User: How can a nanobody grip a site that mixes greasy side chains, charged groups and the backbone of a strand? The protein in question is a DUF7678 domain-containing protein from Coriobacteriia.

Target sequence: MEINRKKFDAGRSNWVHGEHEGYTYEAKVFKAPSQFGIPTPRFQDGGNVSKLCVRDQFGQEVYAFDRGQDLATDEGLEAALQIVAALEAVFVGTMDEAAAQWVRDVATEFGFKRGNVAPEDCAADPWDYCRFTVCRVTYEVHDYRLSIVGQE

Starting nanobody: QVQLQESGGGLVQAGGSLRLSCAASEHDSNILIAGWFRQAPGKEREFVAAIRVLGGNTYYADSVKGRFTISRDNAKRTQYLQMSSLKPEDTAVYYCAAGTEINLGNIGAGYKYWGQGTQVTVSS

Predicted starting complex, target first:
């Protein structure tokens, strides 16, 4: 994913833009989540992206969010979720070591060996949401429910 | 599409034992939990036992704890319910089930695949 962040890094704007898999985007981003952001699995009350516009290869707007979802096609929503996840990772960062250990604790309740668990993501409470990989299989937990979401 | 087939049901006297088997027609790598349920005439279907495919942890309804044992042979895609100290109140149609989700808040919820059932009758 391409991120043009020159103005952001200079402290002159909270806007970034770029390209992702044939889609172009413009986003207002912050280094912390807020109630005005797009909800994400990690930040269910609002993420760090407060405004987002996504356009397809023909320039057609396929997703728009400004303190609420204004437009979403099925393809536009899927692209937007990927862009938001990447912007969250870049500007907020990934989970810290304490959160990673909590994810391992959750995984052990499902019978996984702690040392085999590779934590990937979680909400503030990993029982509400977390994701981890064991032996090339990726799992998610949502509200005490475990399922497979990917396999290599 | 996964299909489940129960076998081993029948008539047994109170205090007796019976072993149910359930085989899956094909592998589904997303199956995470295997379970047994039962439904007596005029009653709602109820959870009996479950076993995680990974790790082998087991769960039992209070009414069968200490009397029933669930097990699974992952290579054969087969789960078993060993029933002992059977009571007339255990009389029901027994269903095997398999799920792609483990719900620790309600271990009896979210099962995706179901067998057609096998009758177990416990005479007094």
């Amino acid at each position: 994913m391409e991120i043009n962040r020159k103005k952001f890094d200079a402290g002159r704007s909270n806007w970034v833009h770029g390209e992702h898999e044939g889609y172009t985007y413009e986003a207002k981003v912050f280094k912390a989540p807020s109630q005005f952001g797009i909800p994400t699995p990690r930040f269910q009350d609002g993420g760090n992206v407060s405004k987002l516009c996504v356009r397809d290869q023909f320039g057609q707007e396929v997703y728009a969010f400004d303190r609420g979802q204004d437009l979403a096609t099925d393809e536009g929503l899927e692209a937007a979720l990927q862009i938001v996840a990447a912007l969250e990772a870049v500007f907020v960062g990934t989970m810290d070591e304490a959160a990673a250990q909590w994810v391992r604790d959750v995984a052990t309740e499902f019978g996984f060996k702690r040392g085999n668990v590779a934590p990937e993501d979680c909400a503030a409470d990993p029982w509400d949401y977390c994701r981890f990989t064991v032996c090339r299989v990726t799992y998610e937990v949502h509200d005490y429910r475990l399922s497979i979401v990917g396999q290599e | 599409q996964v299909q489940l087939q129960e076998s081993g049901g029948g008539l047994v006297q109170a205090g007796g034992s019976l072993r149910l088997s359930c085989a899956a027609s094909e592998h589904d790598s997303n199956i995470l939990i295997a379970g047994w349920f039962r439904q007596a005439p005029g009653k709602e279907r109820e959870f009996v036992a479950a076993i995680r495919v990974l790790g082998g942890n087991t769960y039992y309804a209070d009414s069968v704890k200490g009397r029933f044992t669930i097990s699974r042979d992952n290579a054969k895609r087969t789960q078993y319910l060993q029933m002992s100290s059977l009571k007339p109140e255990d009389t029901a149609v027994y269903y095997c089930a398999a799920g792609t989700e483990i719900n620790l808040g309600n271990i009896g919820a979210g099962y995706k695949y179901w067998g057609q059932g096998t009758q177990v009758t416990v005479s007094s």

Advisor: It has to cover nonpolar surface while giving buried polar groups a partner. Every structure and binding verdict here is a computed prediction, not a measurement. Numbering is sequential along each chain, and mutations are always in the binder. Each mutant is built on and compared with the reference, the best design so far.

User: Would you expect Asn30 to Ala, Leu32 to Thr and Glu101 to Tyr to help this binder engage the target?

Advisor: No, they should hinder engagement greatly, and no reliable complex is predicted. In the reference, Asn30 in CDR1 hydrogen-bonds to target Gln151, Leu32 rests on target Leu146, Ser147 and Ile148, and Glu101 in CDR3 forms a salt bridge with target Arg145. Any of these could matter.

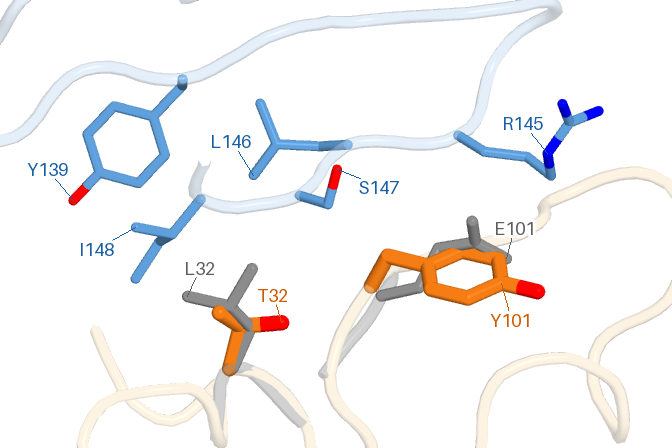
Glu101 to Tyr and Leu32 to Thr, overlaid on the reference pose near target Arg145 and Leu146, with old side chains gray, new ones orange and target residues blue. Dashes in these pictures mark polar contacts in a single prediction; the discussion ignores those that don't recur across predictions.

User: Do Asn103 to Gly and Gly105 to Ser weaken binding?

Advisor: Yes, the predicted loss is large, with no dependable pose. Asn103 lies against target Arg145, while Gly105 grazes target Tyr144. Moving the glycine may change the shape of CDR3.

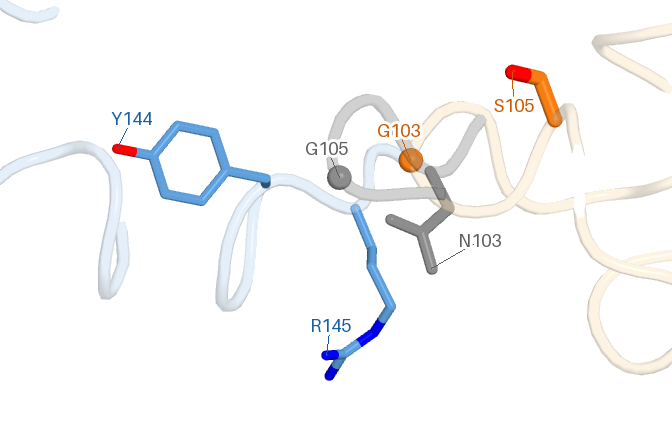
Asn103 to Gly and Gly105 to Ser, overlaid on the reference pose by target Tyr144 and Arg145.

User: Is the interaction likely to be reinforced by Ile102 to Met and Leu104 to Phe?

Advisor: No, likely badly undermined, and the pose becomes uncertain. Ile102 contacts target Phe110 and Leu146, and Leu104 contacts target Glu109, Phe110 and Trp127. Their backbones hydrogen-bond to those of target Leu146 and Tyr144, respectively. Both replacements are hydrophobic, so shape probably matters.

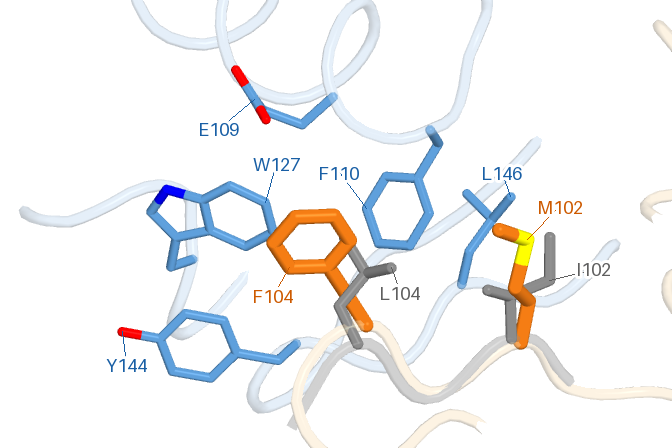
Leu104 to Phe and Ile102 to Met near target Phe110, Trp127 and Leu146.

User: Should Thr100 to Met and Ile102 to Arg help engagement?

Advisor: No, they should hinder it severely, leaving no trustworthy pose. Thr100 only brushes target Leu146 and Ser147. The likelier problem is Arg102, which would push a charge between target Phe110 and Leu146.

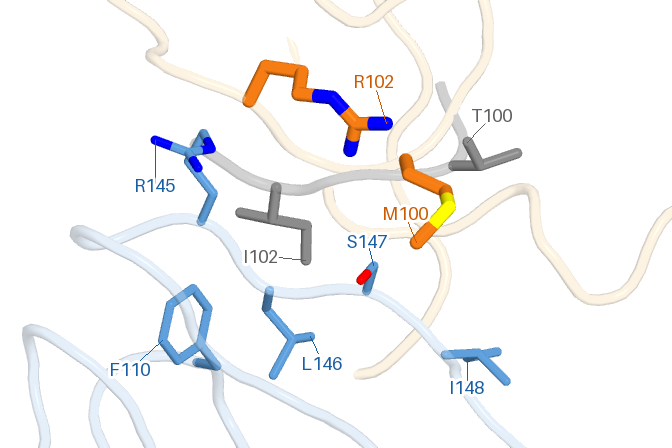
Ile102 to Arg and Thr100 to Met, overlaid on the reference pose by target Phe110 and Leu146.

User: Do Leu54 to Asn and Gly105 to Leu weaken binding?

Advisor: No, they are predicted to strengthen it, and this mutant becomes the reference. Position 54 in CDR2 trades packing on target Phe112 for a glancing touch of target Tyr139. Leu105 settles against target Tyr144, and binder Ser29 gains a backbone hydrogen bond to target Gln151. Covering the tyrosine ring may help, though neither mutation is tested alone.

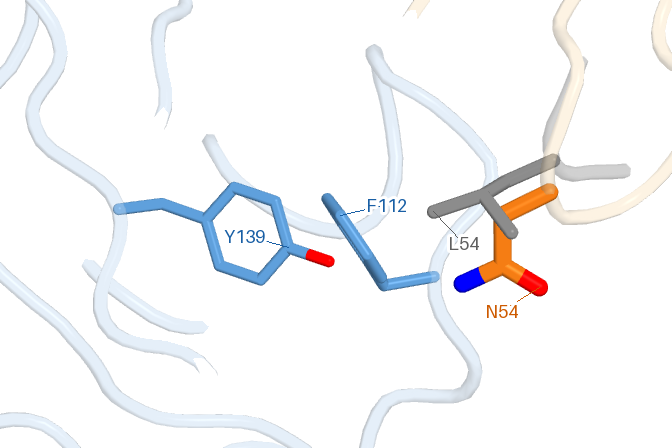
Leu54 to Asn beside target Phe112 and Tyr139.

User: Are Arg52 to Leu and Asn103 to Leu likely to reinforce the interaction?

Advisor: No, they likely undermine it heavily, and no convincing pose emerges. Arg52 in CDR2 lies on target Phe110 and Gly111 and hydrogen-bonds to their backbone, which a leucine side chain cannot do. Leu103 would also put a nonpolar group beside target Arg145. Either could be responsible.

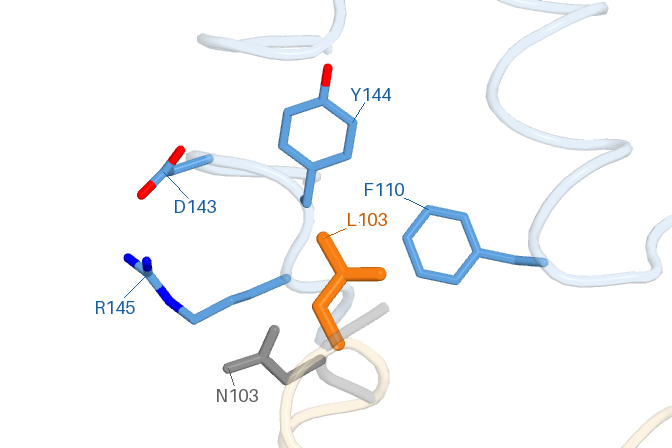
Asn103 to Leu, overlaid on the reference pose near target Tyr144 and Arg145.

User: Would you expect Ser29 to Pro and Asn103 to Pro to help?

Advisor: No, they should hinder engagement. Pro29 loses serine's hydrogen bonds to target Gln151. Pro103 still meets target Arg145, but binder Glu101 loses both packing and salt bridge there, perhaps because proline reshapes the loop.

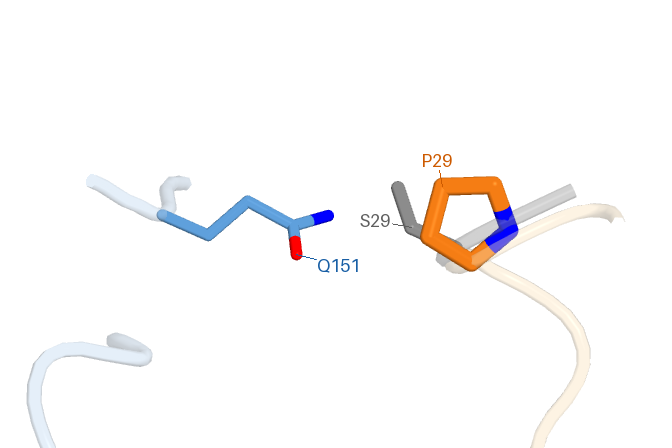
Ser29 to Pro beside target Gln151.

User: Do Glu101 to Trp and Asn103 to Glu weaken binding?

Advisor: Yes, sharply in the prediction, with no credible pose. Both positions contact target Arg145. Moving the acid along the loop apparently fails to make up for losing the original salt bridge, or tryptophan may be too bulky.

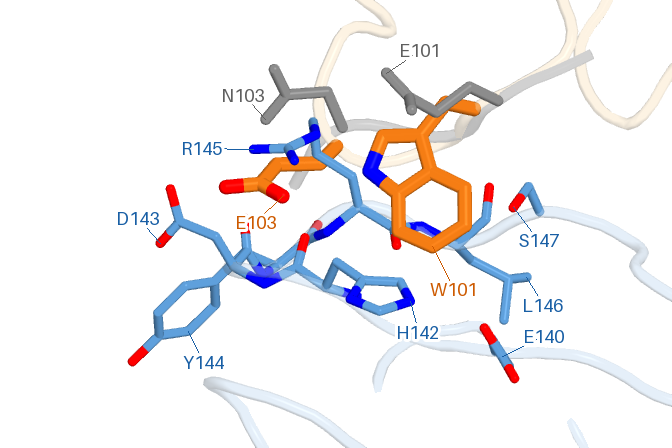
Glu101 to Trp and Asn103 to Glu, overlaid on the reference pose around target Arg145.

User: Is the interaction likely to be reinforced by Asn54 to Phe, Gly55 to Ser and the binder's Gly110 to Asp?

Advisor: No, likely much undermined, with the pose unresolved. Asn54 only grazes target Tyr139 and neither glycine has a lasting contact, so the contacts don't explain this.

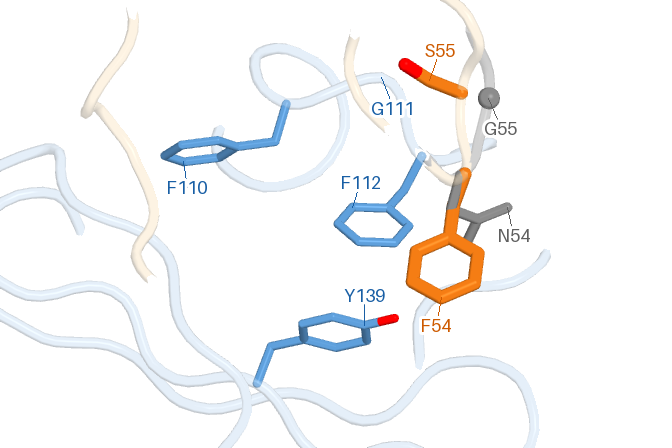
Asn54 to Phe and Gly55 to Ser, overlaid on the reference pose near target Phe112 and Tyr139.

User: Should Ile102 to Val and Leu104 to Ala help engagement?

Advisor: No, they should hinder it greatly, and the model finds no firm pose. Shorter side chains would probably leave gaps against target Phe110, Trp127 and Leu146.

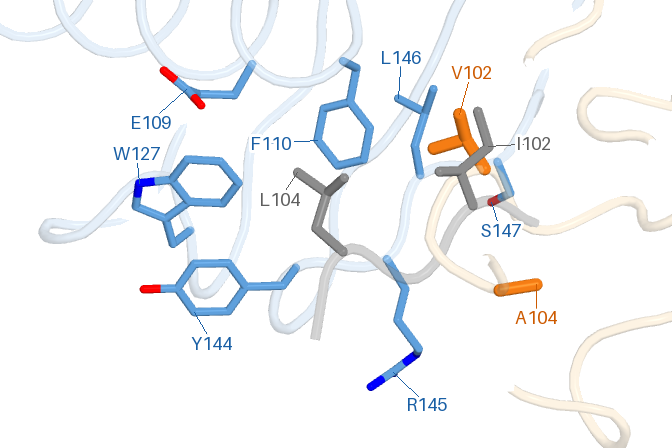
Ile102 to Val and Leu104 to Ala, overlaid on the reference pose by target Phe110, Trp127 and Leu146.

User: Do Ser29 to Thr and Leu32 to Phe weaken binding?

Advisor: Yes, modelled binding falls steeply and the pose is unreliable. Added bulk may disturb Ser29's hydrogen bonds to target Gln151, or Leu32's fit on the target strand from Leu146 to Ile148.

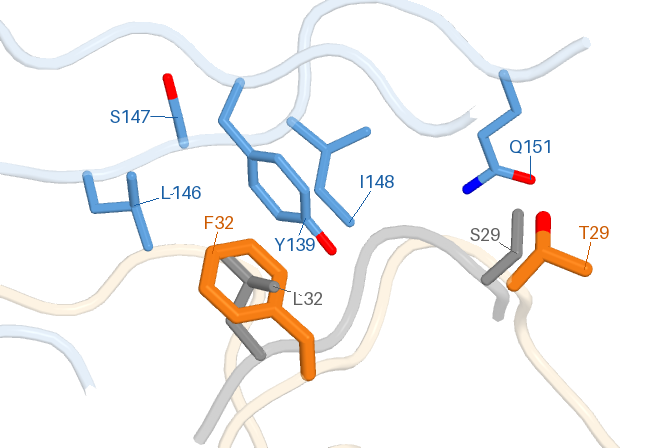
Leu32 to Phe and Ser29 to Thr near target Leu146, Ile148 and Gln151.

User: Are Thr100 to Trp and Leu105 to Gln likely to reinforce the interaction?

Advisor: No, they likely undermine it severely, with no settled pose. Tryptophan may crowd target Leu146 and Ser147, which threonine just touches, and glutamine may cover target Tyr144 less well than leucine.

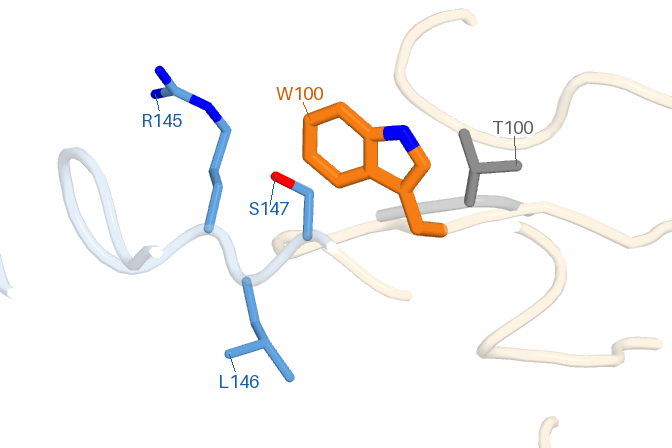
Thr100 to Trp, overlaid on the reference pose by target Leu146 and Ser147.

User: Would you expect Asp28 to Ile and Arg52 to His to help?

Advisor: Yes, they should help, and this is the new reference. His52 keeps the packing and backbone hydrogen bond with target Phe110 but lets go of target Gly111. Position 28 has no stable contact either way. Nearby in CDR1, Asn30 gains packing on target Ile148, while Ser29 loses its bonds to target Gln151. These exchanges don't clearly explain the gain.

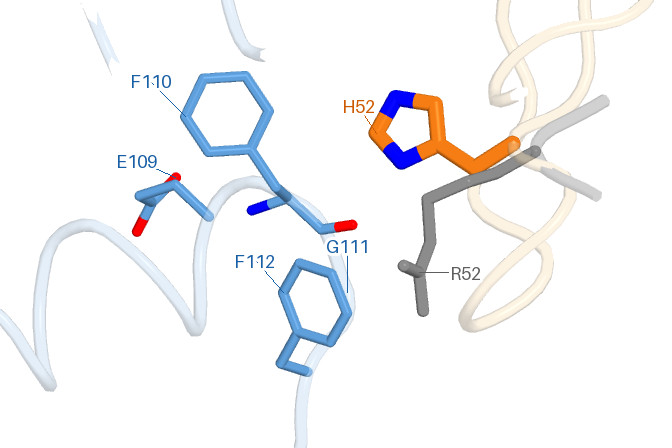
Arg52 to His beside target Phe110 and Gly111.

User: Do Asn54 to Tyr, Gly55 to Asp and Leu104 to Arg weaken binding?

Advisor: Yes, drastically by prediction, and no pose is dependable. Asn54 now rests on target Phe112, and Gly55 skims target Gly111. I suspect Arg104 most, since it would bring a charge against target Phe110 and Trp127.

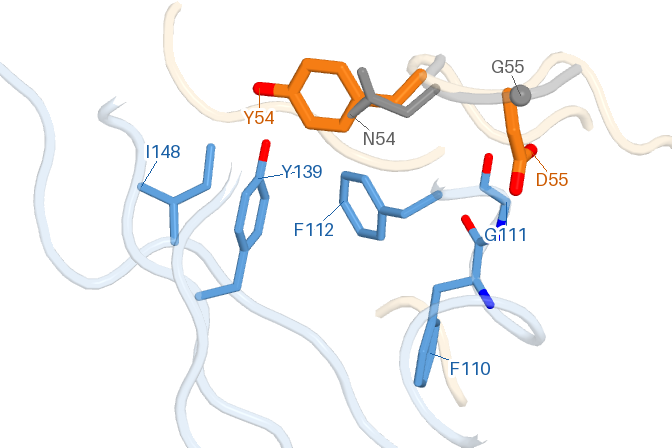
Asn54 to Tyr and Gly55 to Asp, overlaid on the reference pose near target Gly111 and Phe112.

User: Is the interaction likely to be reinforced by Leu32 to Phe, Asn103 to Ser and Leu104 to Ile?

Advisor: No, likely greatly undermined. Phe32 trades target Ser147 for Tyr139, Ser103 only brushes target Tyr144 and Arg145, and Ile104 keeps leucine's contacts while adding packing on target Glu109 and Tyr144. Binder His52 loses target Phe110, and binder Asn30 loses target Ile148. New hydrogen bonds, from binder Asn54 to target Gln151 and from binder Asn57 and Tyr59 to the target Phe110 backbone, suggest a shifted, poorer fit.

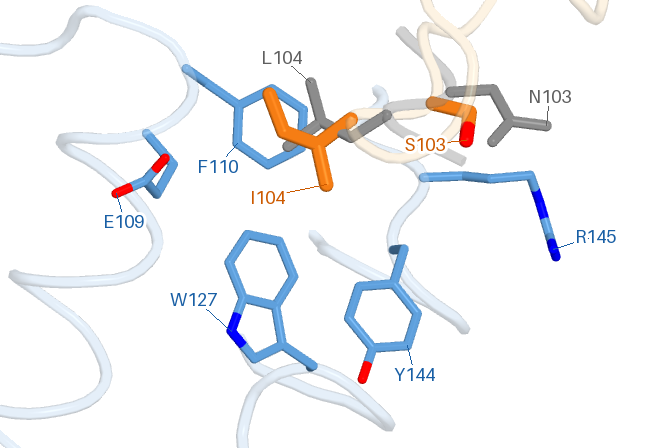
Leu104 to Ile and Asn103 to Ser near target Phe110, Tyr144 and Arg145.

User: Should His52 to Leu, Asn57 to Arg and Leu105 to Arg help engagement?

Advisor: Yes, they should, and this mutant takes over as the reference. Asn57 scarcely reaches target Glu109, whereas Arg57 lies against it, forms a salt bridge and hydrogen-bonds to its backbone. Arg105 keeps the packing on target Tyr144 and adds a salt bridge to target Asp143. Leu52 stays on target Phe110 without a hydrogen bond, and binder Leu32 loses target Ser147. The charge pairs plausibly drive the gain, and Leu52 is tolerated here despite its earlier poor showing alongside Leu103.

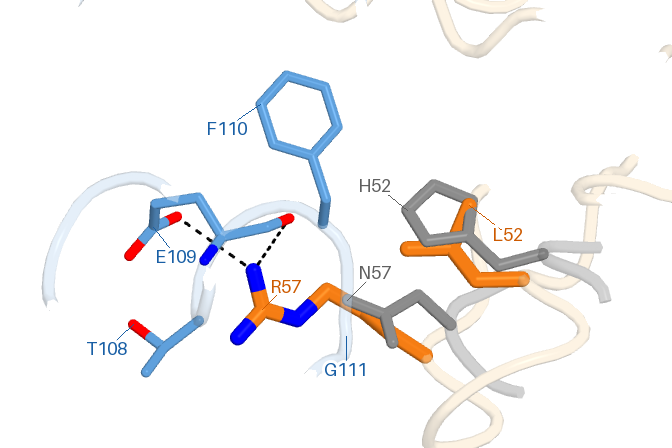
His52 to Leu and Asn57 to Arg by target Glu109 and Phe110.

User: Do Glu101 to Tyr and Leu104 to Ile weaken binding?

Advisor: Yes, the predicted drop is large. Tyr101 keeps glutamate's packing on target Arg145 and adds Ser147, but has no negative charge. Ile104 keeps its backbone bond while trading packing on target Glu109 for Tyr144, and binder Ile102 loses packing on target Leu146. Isoleucine's earlier branch point may unsettle the loop.

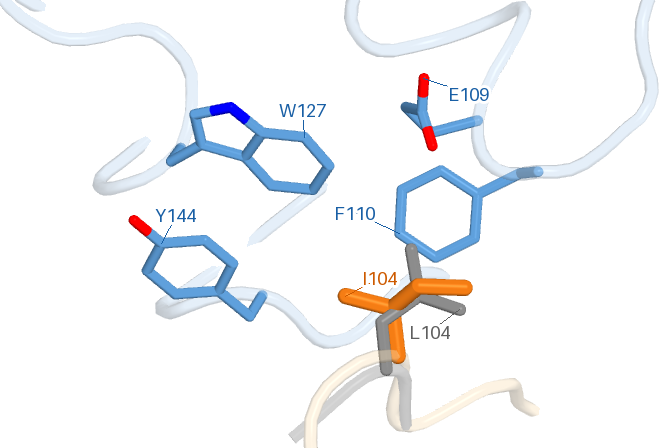
Leu104 to Ile among target Glu109, Phe110, Trp127 and Tyr144.

User: Which design comes out best, and what does this target want?

Advisor: The best carries Ile28, Leu52, Asn54, Arg57 and Arg105. It is predicted to bind far better than the start, with a confidently modelled interface.

Final sequence: QVQLQESGGGLVQAGGSLRLSCAASEHISNILIAGWFRQAPGKEREFVAAILVNGGRTYYADSVKGRFTISRDNAKRTQYLQMSSLKPEDTAVYYCAAGTEINLRNIGAGYKYWGQGTQVTVSS

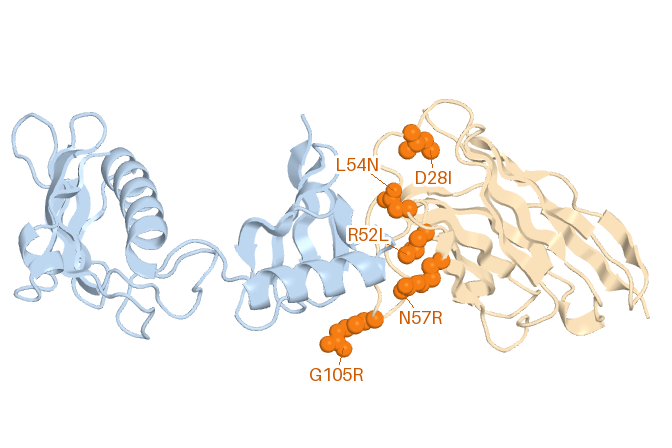
The final complex, with the target pale blue, the binder pale orange and side chains that differ from the start as orange spheres.

The predictions favor a CDR3 that pairs its backbone with the target strand, with Ile102 and Leu104 filling the hydrophobic patch of target Phe110, Trp127 and Leu146. Around that core, they favor binder Leu52 on target Phe110, Asn54 on target Phe112, Asn30 and Leu32 on target Ile148, and Glu101 and Asn103 beside target Arg145. Arginines at binder positions 57 and 105 suit the target's Glu109 and Asp143.

They disfavor resizing or charging binder residues 102 and 104, replacing 32, 101 or 103, and adding bulk at 100 or aromatic rings at 54. Because mutations always come in groups, each single preference remains an inference.